Substitutions in a nanobody designed against BarA

The target is the bacterial signal transduction histidine-protein kinase BarA: MSDLTSAKPRLLVVEDDYENQKFLQIFLRRKFDLEICDSAETFYEKLNKSKFDIILMDISLRGKKDGLQLTREIRQTGEYKDLPVVGLSAHAFQKDKDNAYNAGVDVFLTKPVQNDVLMNTLVKTLEEKSGIQA

The starting nanobody, numbered sequentially, is: QVQLVESGGGLVQPRGSLRLSCAASGFTIRDADVSWYRQAPGKEREMVSTIIDDGSYTNYSDSVKGRFTISRDNAKNTVYLHMNSLKPEDTAVYYCNAQLDDGNPWGQGTQVTVSS

Computed backbone of the complex, before any changes:
Amino acid sequence: MSDLTSAKPRLLVVEDDYENQKFLQIFLRRKFDLEICDSAETFYEKLNKSKFDIILMDISLRGKKDGLQLTREIRQTGEYKDLPVVGLSAHAFQKDKDNAYNAGVDVFLTKPVQNDVLMNTLVKTLEEKSGIQA
Amino acid sequence: QVQLVESGGGLVQPRGSLRLSCAASGFTIRDADVSWYRQAPGKEREMVSTIIDDGSYTNYSDSVKGRFTISRDNAKNTVYLHMNSLKPEDTAVYYCNAQLDDGNPWGQGTQVTVSS
């Protein structure tokens, strides 16, 4: 039975800083039904368990795989190859931006980002890539 | 029409206090998450503080934590920023922004100047 009452698109947030996780979950709740993961392992656990409409990816994810590596991997997977990805990075050089787009990130944002810019970017990217209204 | 108007800015001496107001018209502030931002000359606009619609969560930038307090008064349709222990580094134009389900209006800003 399909979910007949879901109105909010599903957002997977990949973020390993607790205070950032808390802020994102609270702020983005108005437009998205969020799940948060903090590692490569939990990222794939979430993806395998549920369908998501868009990803917010912290590029600087700690551990063996960073956010660019995770993005490259899902772009090689047929099920997820078109899943929209908005990347967040503390690194603002053009090289960092180019690396993100080459990995398959759809939109690159530099920290710190204004709250309205973050929300509007996620909504716009979802609409442009998937036709989904938030 | 949906509108936010900031007030309460001015010139103040160091270690002084000010209260900024963000008054809403055309919508009820109860429905909005409200943030204060500030922009100093030559710098990018930065977040100062946020209070969500039911008031259960507030957030502060590290530079103001412990000195500034955000609050809401839904009966007056207004959000406040109470600024204490002001420093010259707090000199900026302060803006409020509301996040609603169908819009995110900005105010025009109010100037705060802390003498050096």
């Amino acid at each position: 039975m399909s979910d007949l009452t879901s109105a909010k698109p599903r957002l997977l947030v990949v973020e390993d800083d607790y205070e950032n996780q808390k802020f994102l979950q609270i702020f983005l709740r108005r437009k998205f039904d969020l799940e948060i993961c903090d590692s490569a392992e939990t990222f794939y656990e979430k993806l395998n368990k549920s369908k998501f409409d868009i990803i917010l990816m912290d590029i600087s994810l700690r551990g063996k795989k960073d956010g660019l590596q995770l993005t490259r991997e899902i772009r090689q997977t047929g099920e997820y190859k078109d899943l929209p990805v908005v990347g967040l990075s503390a690194h603002a050089f053009q090289k960092d931006k180019d690396n993100a787009y080459n990995a398959g990130v759809d939109v690159f944002l530099t920290k710190p980002v204004q709250n309205d810019v973050l929300m509007n970017t996620l909504v716009k990217t979802l609409e442009e890539k998937s036709g989904i209204q938030a | 029409q949906v509108q936010l108007v900031e007030s309460g800015g001015g010139l103040v001496q160091p270690r002084g206090s000010l209260r900024l107001s963000c008054a809403a018209s055309g919508f009820t502030i109860r429905d909005a998450d409200v943030s204060w931002y500030r922009q100093a000359p030559g710098k990018e606009r930065e977040m100062v503080s946020t209070i969500i619609d039911d008031g259960s969560y507030t957030n502060y930038s590290d530079s103001v934590k412990g000195r500034f307090t955000i609050s809401r008064d839904n009966a007056k349709n207004t959000v406040y920023l109470h600024m204490n222990s002001l420093k010259p580094e707090d000199t900026a134009v302060y803006y409020c922004n509301a996040q609603l389900d169908d819009g995110n209006p900005w105010g025009q800003g109010t100037q705060v100047t802390v003498s050096s």

All structures and effects of substitutions here are computed predictions, not measurements.

Binder D33 forms salt bridges with target R29 and R30, Q99 rests against target F27, and D101 pairs with target R30 and makes a backbone hydrogen bond to K31. Which way does predicted affinity move with D33N/Q99K/D101N? Sharply downward. No reliable pose emerges. Removing two acids and adding a lysine probably suits this basic patch poorly.

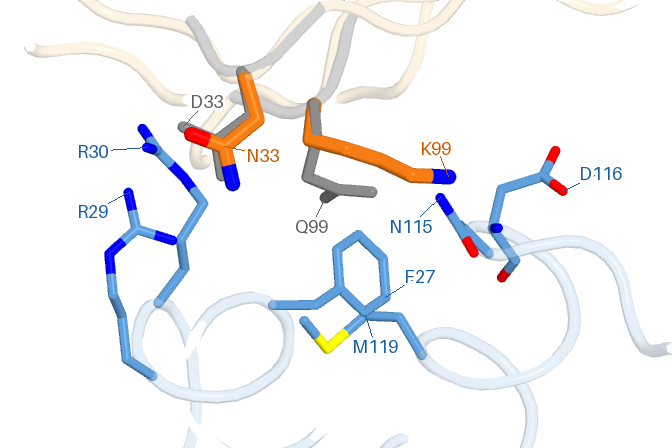
Q99K and D33N overlaid on the parent pose near target F27, R29, R30 and D116, with old side chains gray, new ones orange and target residues blue. These views use one predicted model apiece and draw its polar contacts as dashes; only those that persist from model to model count as bonds in the text.

Binder D31 makes a backbone hydrogen bond to target R30, while Y57 lies against target K22 and I26. If we make D31E/Y57D, do we lose predicted affinity? Yes, a great deal. The binder's placement becomes uncertain, perhaps because aspartate cannot replace the ring's packing.

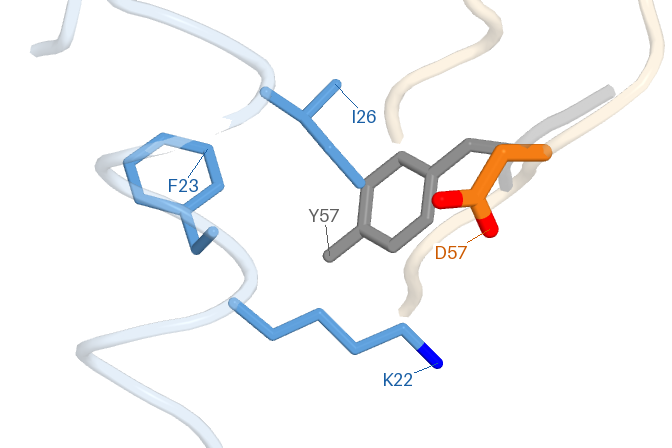
Y57D overlaid on the parent pose near target K22, F23 and I26.

Binder L100 grazes target R30, while V34 and G103 have no consistent target contact. Does V34M/L100D/G103L make a better predicted binder? No, a worse one. The new residues add no contacts. Elsewhere, binder Y37 and D101 lose hydrogen bonds to target N115 and K31, and I52 leaves target I26, so the harm may be indirect.

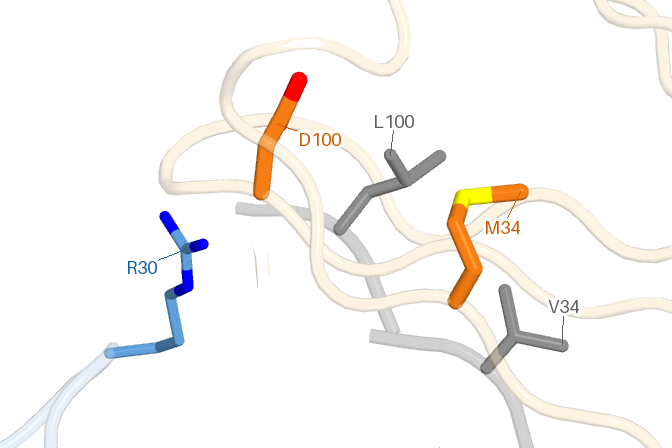
L100D and V34M with target R30.

Binder T50 brushes target N115, D53 forms salt bridges with target R29 and R30, and Y57 covers target K22 and I26. Where does predicted affinity go with T50I/D53N/Y57T? Far down. The complex cannot be modelled confidently, plausibly because charge pairing and aromatic packing disappear together.

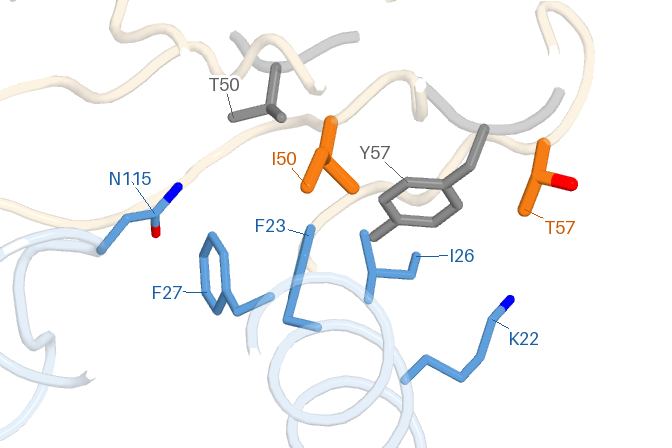
Y57T and T50I with target K22, F23, I26, F27 and N115.

Binder D33 pairs with target R29 and R30, and L100 skims the latter. Does D33R/L100F cost predicted affinity? Yes, it falls steeply. There is no dependable pose, but repulsion between the new arginine and the target's arginines is a reasonable guess.

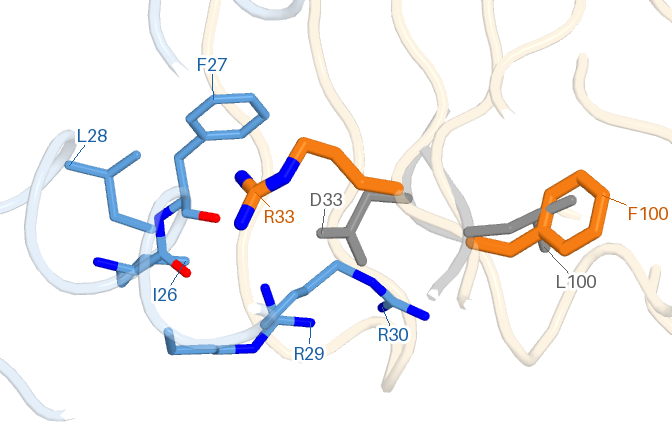
D33R and L100F overlaid on the parent pose near target F27, R29 and R30.

Binder T50 and L100 only brush target N115 and R30, respectively. Does T50I/L100T make a better predicted binder? Yes, it does, and this variant becomes the parent sequence. I50 lightly touches target F23 and F27, while T100 still grazes target R30. Binder R45 gains a salt bridge to target D116, M47 settles against target F27, and D33 adds packing against target R30. Isoleucine may suit the aromatic patch, though neither substitution is tested alone. The contacts lost with V34M/L100D/G103L vanish here too, so their loss alone cannot explain that earlier decline.

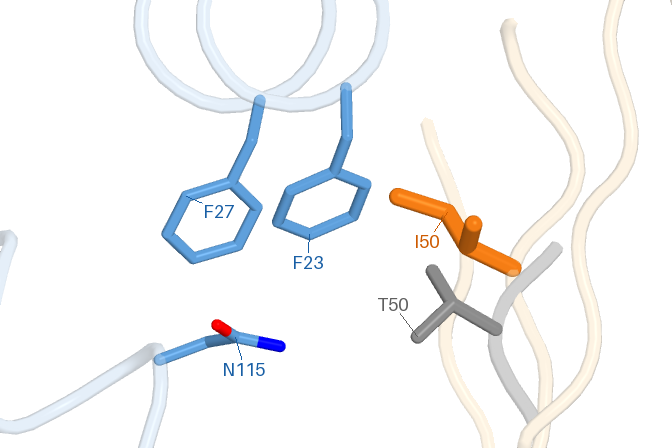
T50I with target F23, F27 and N115.

In this parent, binder D31 bonds through backbone to target R30, D53 pairs with target R29 and R30, and Y57 meets target K22 and I26. Which direction does predicted affinity take with D31S/D53Y/Y57N? Steeply downward. No trustworthy pose remains, and losing both the acid at 53 and the ring at 57 is again a likely cause.

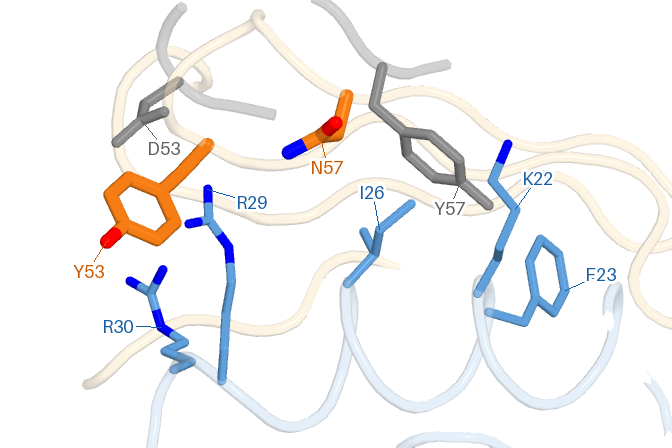
Y57N and D53Y with target K22, I26, R29 and R30.

Binder D31 hydrogen-bonds to target R30, A32 just reaches that arginine, and I52 now leans on target R29. If we make D31S/A32M/I52V, do we lose predicted affinity? Yes, by a wide margin. The pose is uncertain. Methionine may crowd the loop or valine may shorten useful packing, but the contacts do not settle it.

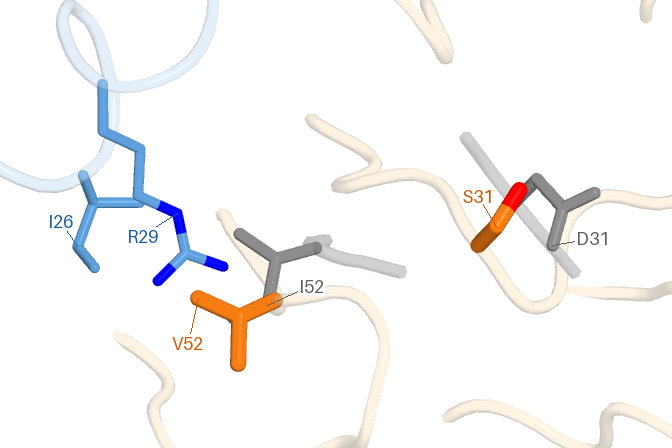
I52V and D31S with target I26 and R29.

Binder D53 bridges target R29 and R30, while T100 has only a glancing contact with the latter. Is D53Y/T100S expected to bind better? No, much worse. The binder finds no convincing position. Since T100S is conservative, replacing the acid with a bulky ring is the likelier cause.

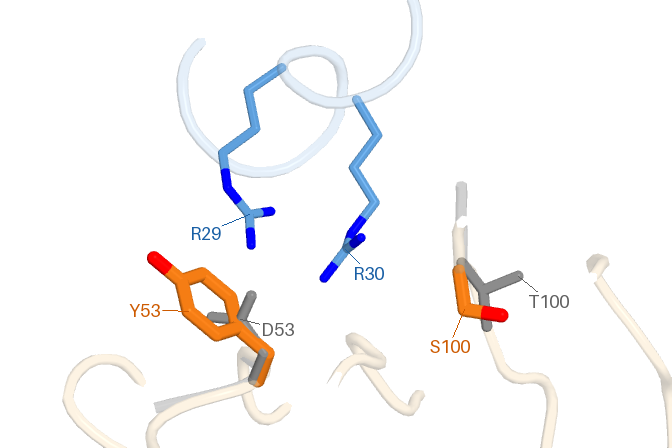
D53Y and T100S overlaid on the parent pose near target R29 and R30.

Binder I52 rests on target R29, D53 pairs with target R29 and R30, and Y57 lies along target K22 and I26. How does predicted affinity respond to I52M/D53W/Y57F? It drops sharply. No reliable pose results even with a ring kept at 57, which again casts suspicion on replacing D53.

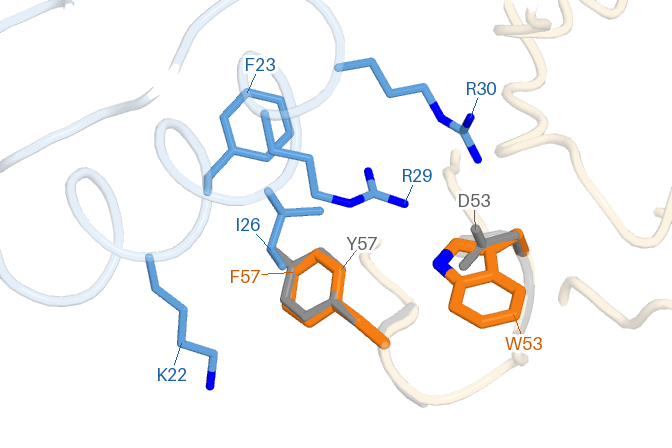
Y57F and D53W overlaid on the parent pose near target K22, I26, R29 and R30.

Binder D33 pairs with target R29 and R30, and the latter also has a backbone hydrogen bond with binder Q99 and a salt bridge with D101. Do we lose predicted affinity with D33E/Q99L/D101Y? Yes, heavily. The new contacts are unresolved. Glutamate keeps the charge at 33, so its extra length or the missing acid at 101 may matter.

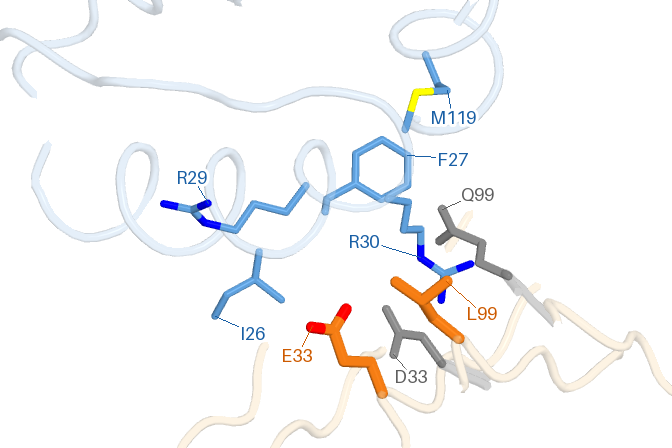
D33E and Q99L with target I26, F27, R29 and R30.

Binder D31, I52 and D53 engage the target's R29 and R30 patch by hydrogen bonding, packing and salt bridges, respectively. Does D31T/I52F/D53N improve predicted binding? No, it is far worse. No pose is well supported. Asparagine keeps aspartate's shape, suggesting that charge matters at 53, although phenylalanine could also crowd the site.

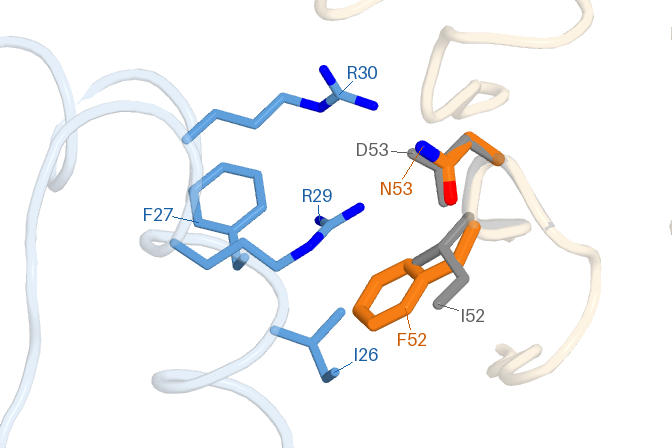
I52F and D53N overlaid on the parent pose near target I26, F27, R29 and R30.

Binder I50 brushes target F23 and F27, Y57 sits against target K22 and I26, and N59 grazes target F23. Which way does I50L/Y57T/N59L move predicted affinity? Strongly downward. The binder cannot be placed with confidence, and the leucines apparently fail to compensate for the lost ring.

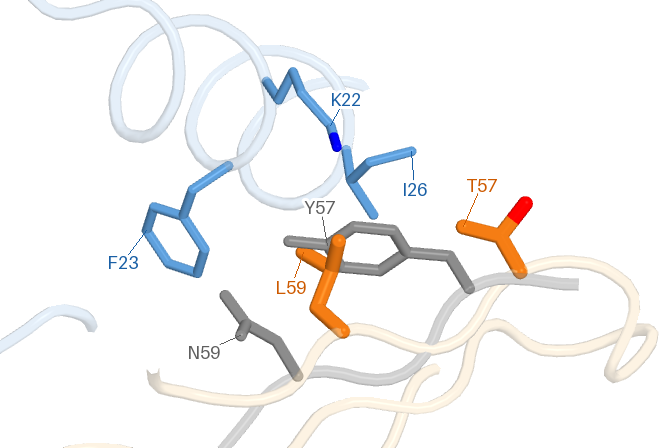
Y57T and N59L with target K22, F23 and I26.

Target R30 has a backbone hydrogen bond with binder D31 and a salt bridge with binder D101. If we make D31E/D101T, does predicted affinity suffer? Yes, it falls. E31 keeps the hydrogen bond, but T101 hardly reaches the arginine, so the lost salt bridge is the likely cost. That a pose survives with E31 also points to Y57D as the larger problem in D31E/Y57D.

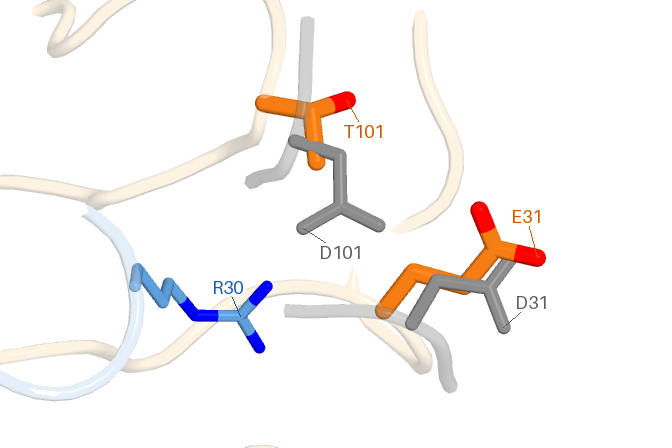
D31E and D101T with target R30.

Binder Q99 makes a backbone hydrogen bond to target R30, which binder T100 lightly touches. Does Q99R/T100E make a better predicted binder? No, a far worse one. The arrangement of the complex is unclear. As with Q99K, a positive charge may be unwelcome near target F27 and R30.

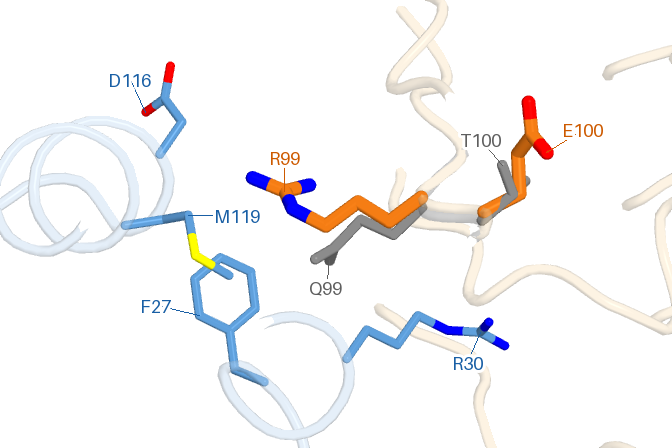
Q99R and T100E overlaid on the parent pose near target F27, R30, D116 and M119.

Binder D33 pairs with target R29 and R30, S35 has no lasting target contact, and Q99 hydrogen-bonds to target R30. Where does predicted affinity go with D33Y/S35D/Q99M? Upward, and this variant becomes the parent sequence. The pose shifts. Y33 lies against target F27 and R30 and hydrogen-bonds to the backbone of target I26. D35 hydrogen-bonds to target N115, and M99 nestles against target F27, N115 and D116.

Binder Y37 regains its bond to the target N115 backbone and meets Q114, and I50 presses on target F23, while binder R45 loses its salt bridge and M47 its packing. The new packing and hydrogen bonds probably outweigh the surrendered salt bridges, though no single substitution can take the credit.

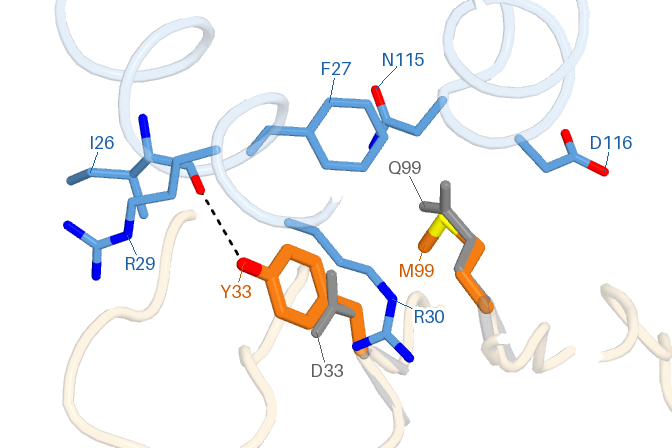
D33Y and Q99M near target I26, F27, R30, N115 and D116, with the old binder overlaid on the new pose.

The best design carries D33Y/S35D/T50I/Q99M/L100T and is predicted to bind far better than the start, with moderate confidence in its interface: QVQLVESGGGLVQPRGSLRLSCAASGFTIRDAYVDWYRQAPGKEREMVSIIIDDGSYTNYSDSVKGRFTISRDNAKNTVYLHMNSLKPEDTAVYYCNAMTDDGNPWGQGTQVTVSS

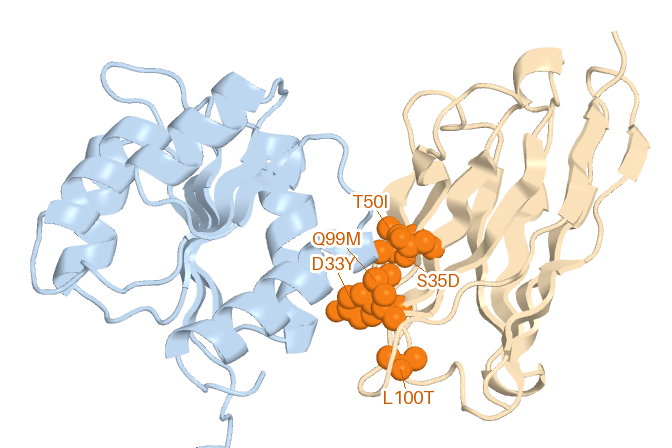
The final complex, with the target pale blue, the binder pale orange and side chains that differ from the start as orange spheres.

The predictions favor covering target F23, I26 and F27 with aromatic and nonpolar side chains, here binder Y33, I50, I52, Y57 and M99. They also favor hydrogen-bonding partners alongside: binder D35 and Y37 for target N115, W106 for target D116, and N104 for target N120.

Near target R30, they favor an acid at binder position 101 and the backbone hydrogen bond from D31. Binder D53 also seems worth keeping: it is not among the final design's main contacts, but every variant replacing it fares far worse, as does every variant replacing Y57. An acid at 33 is dispensable when tyrosine arrives with D35 and M99. Since substitutions always come in groups, these preferences are inferences, but the predictions argue against positive charge at binder positions 33 and 99, neutral residues at 53 and 101, and small polar residues at 57.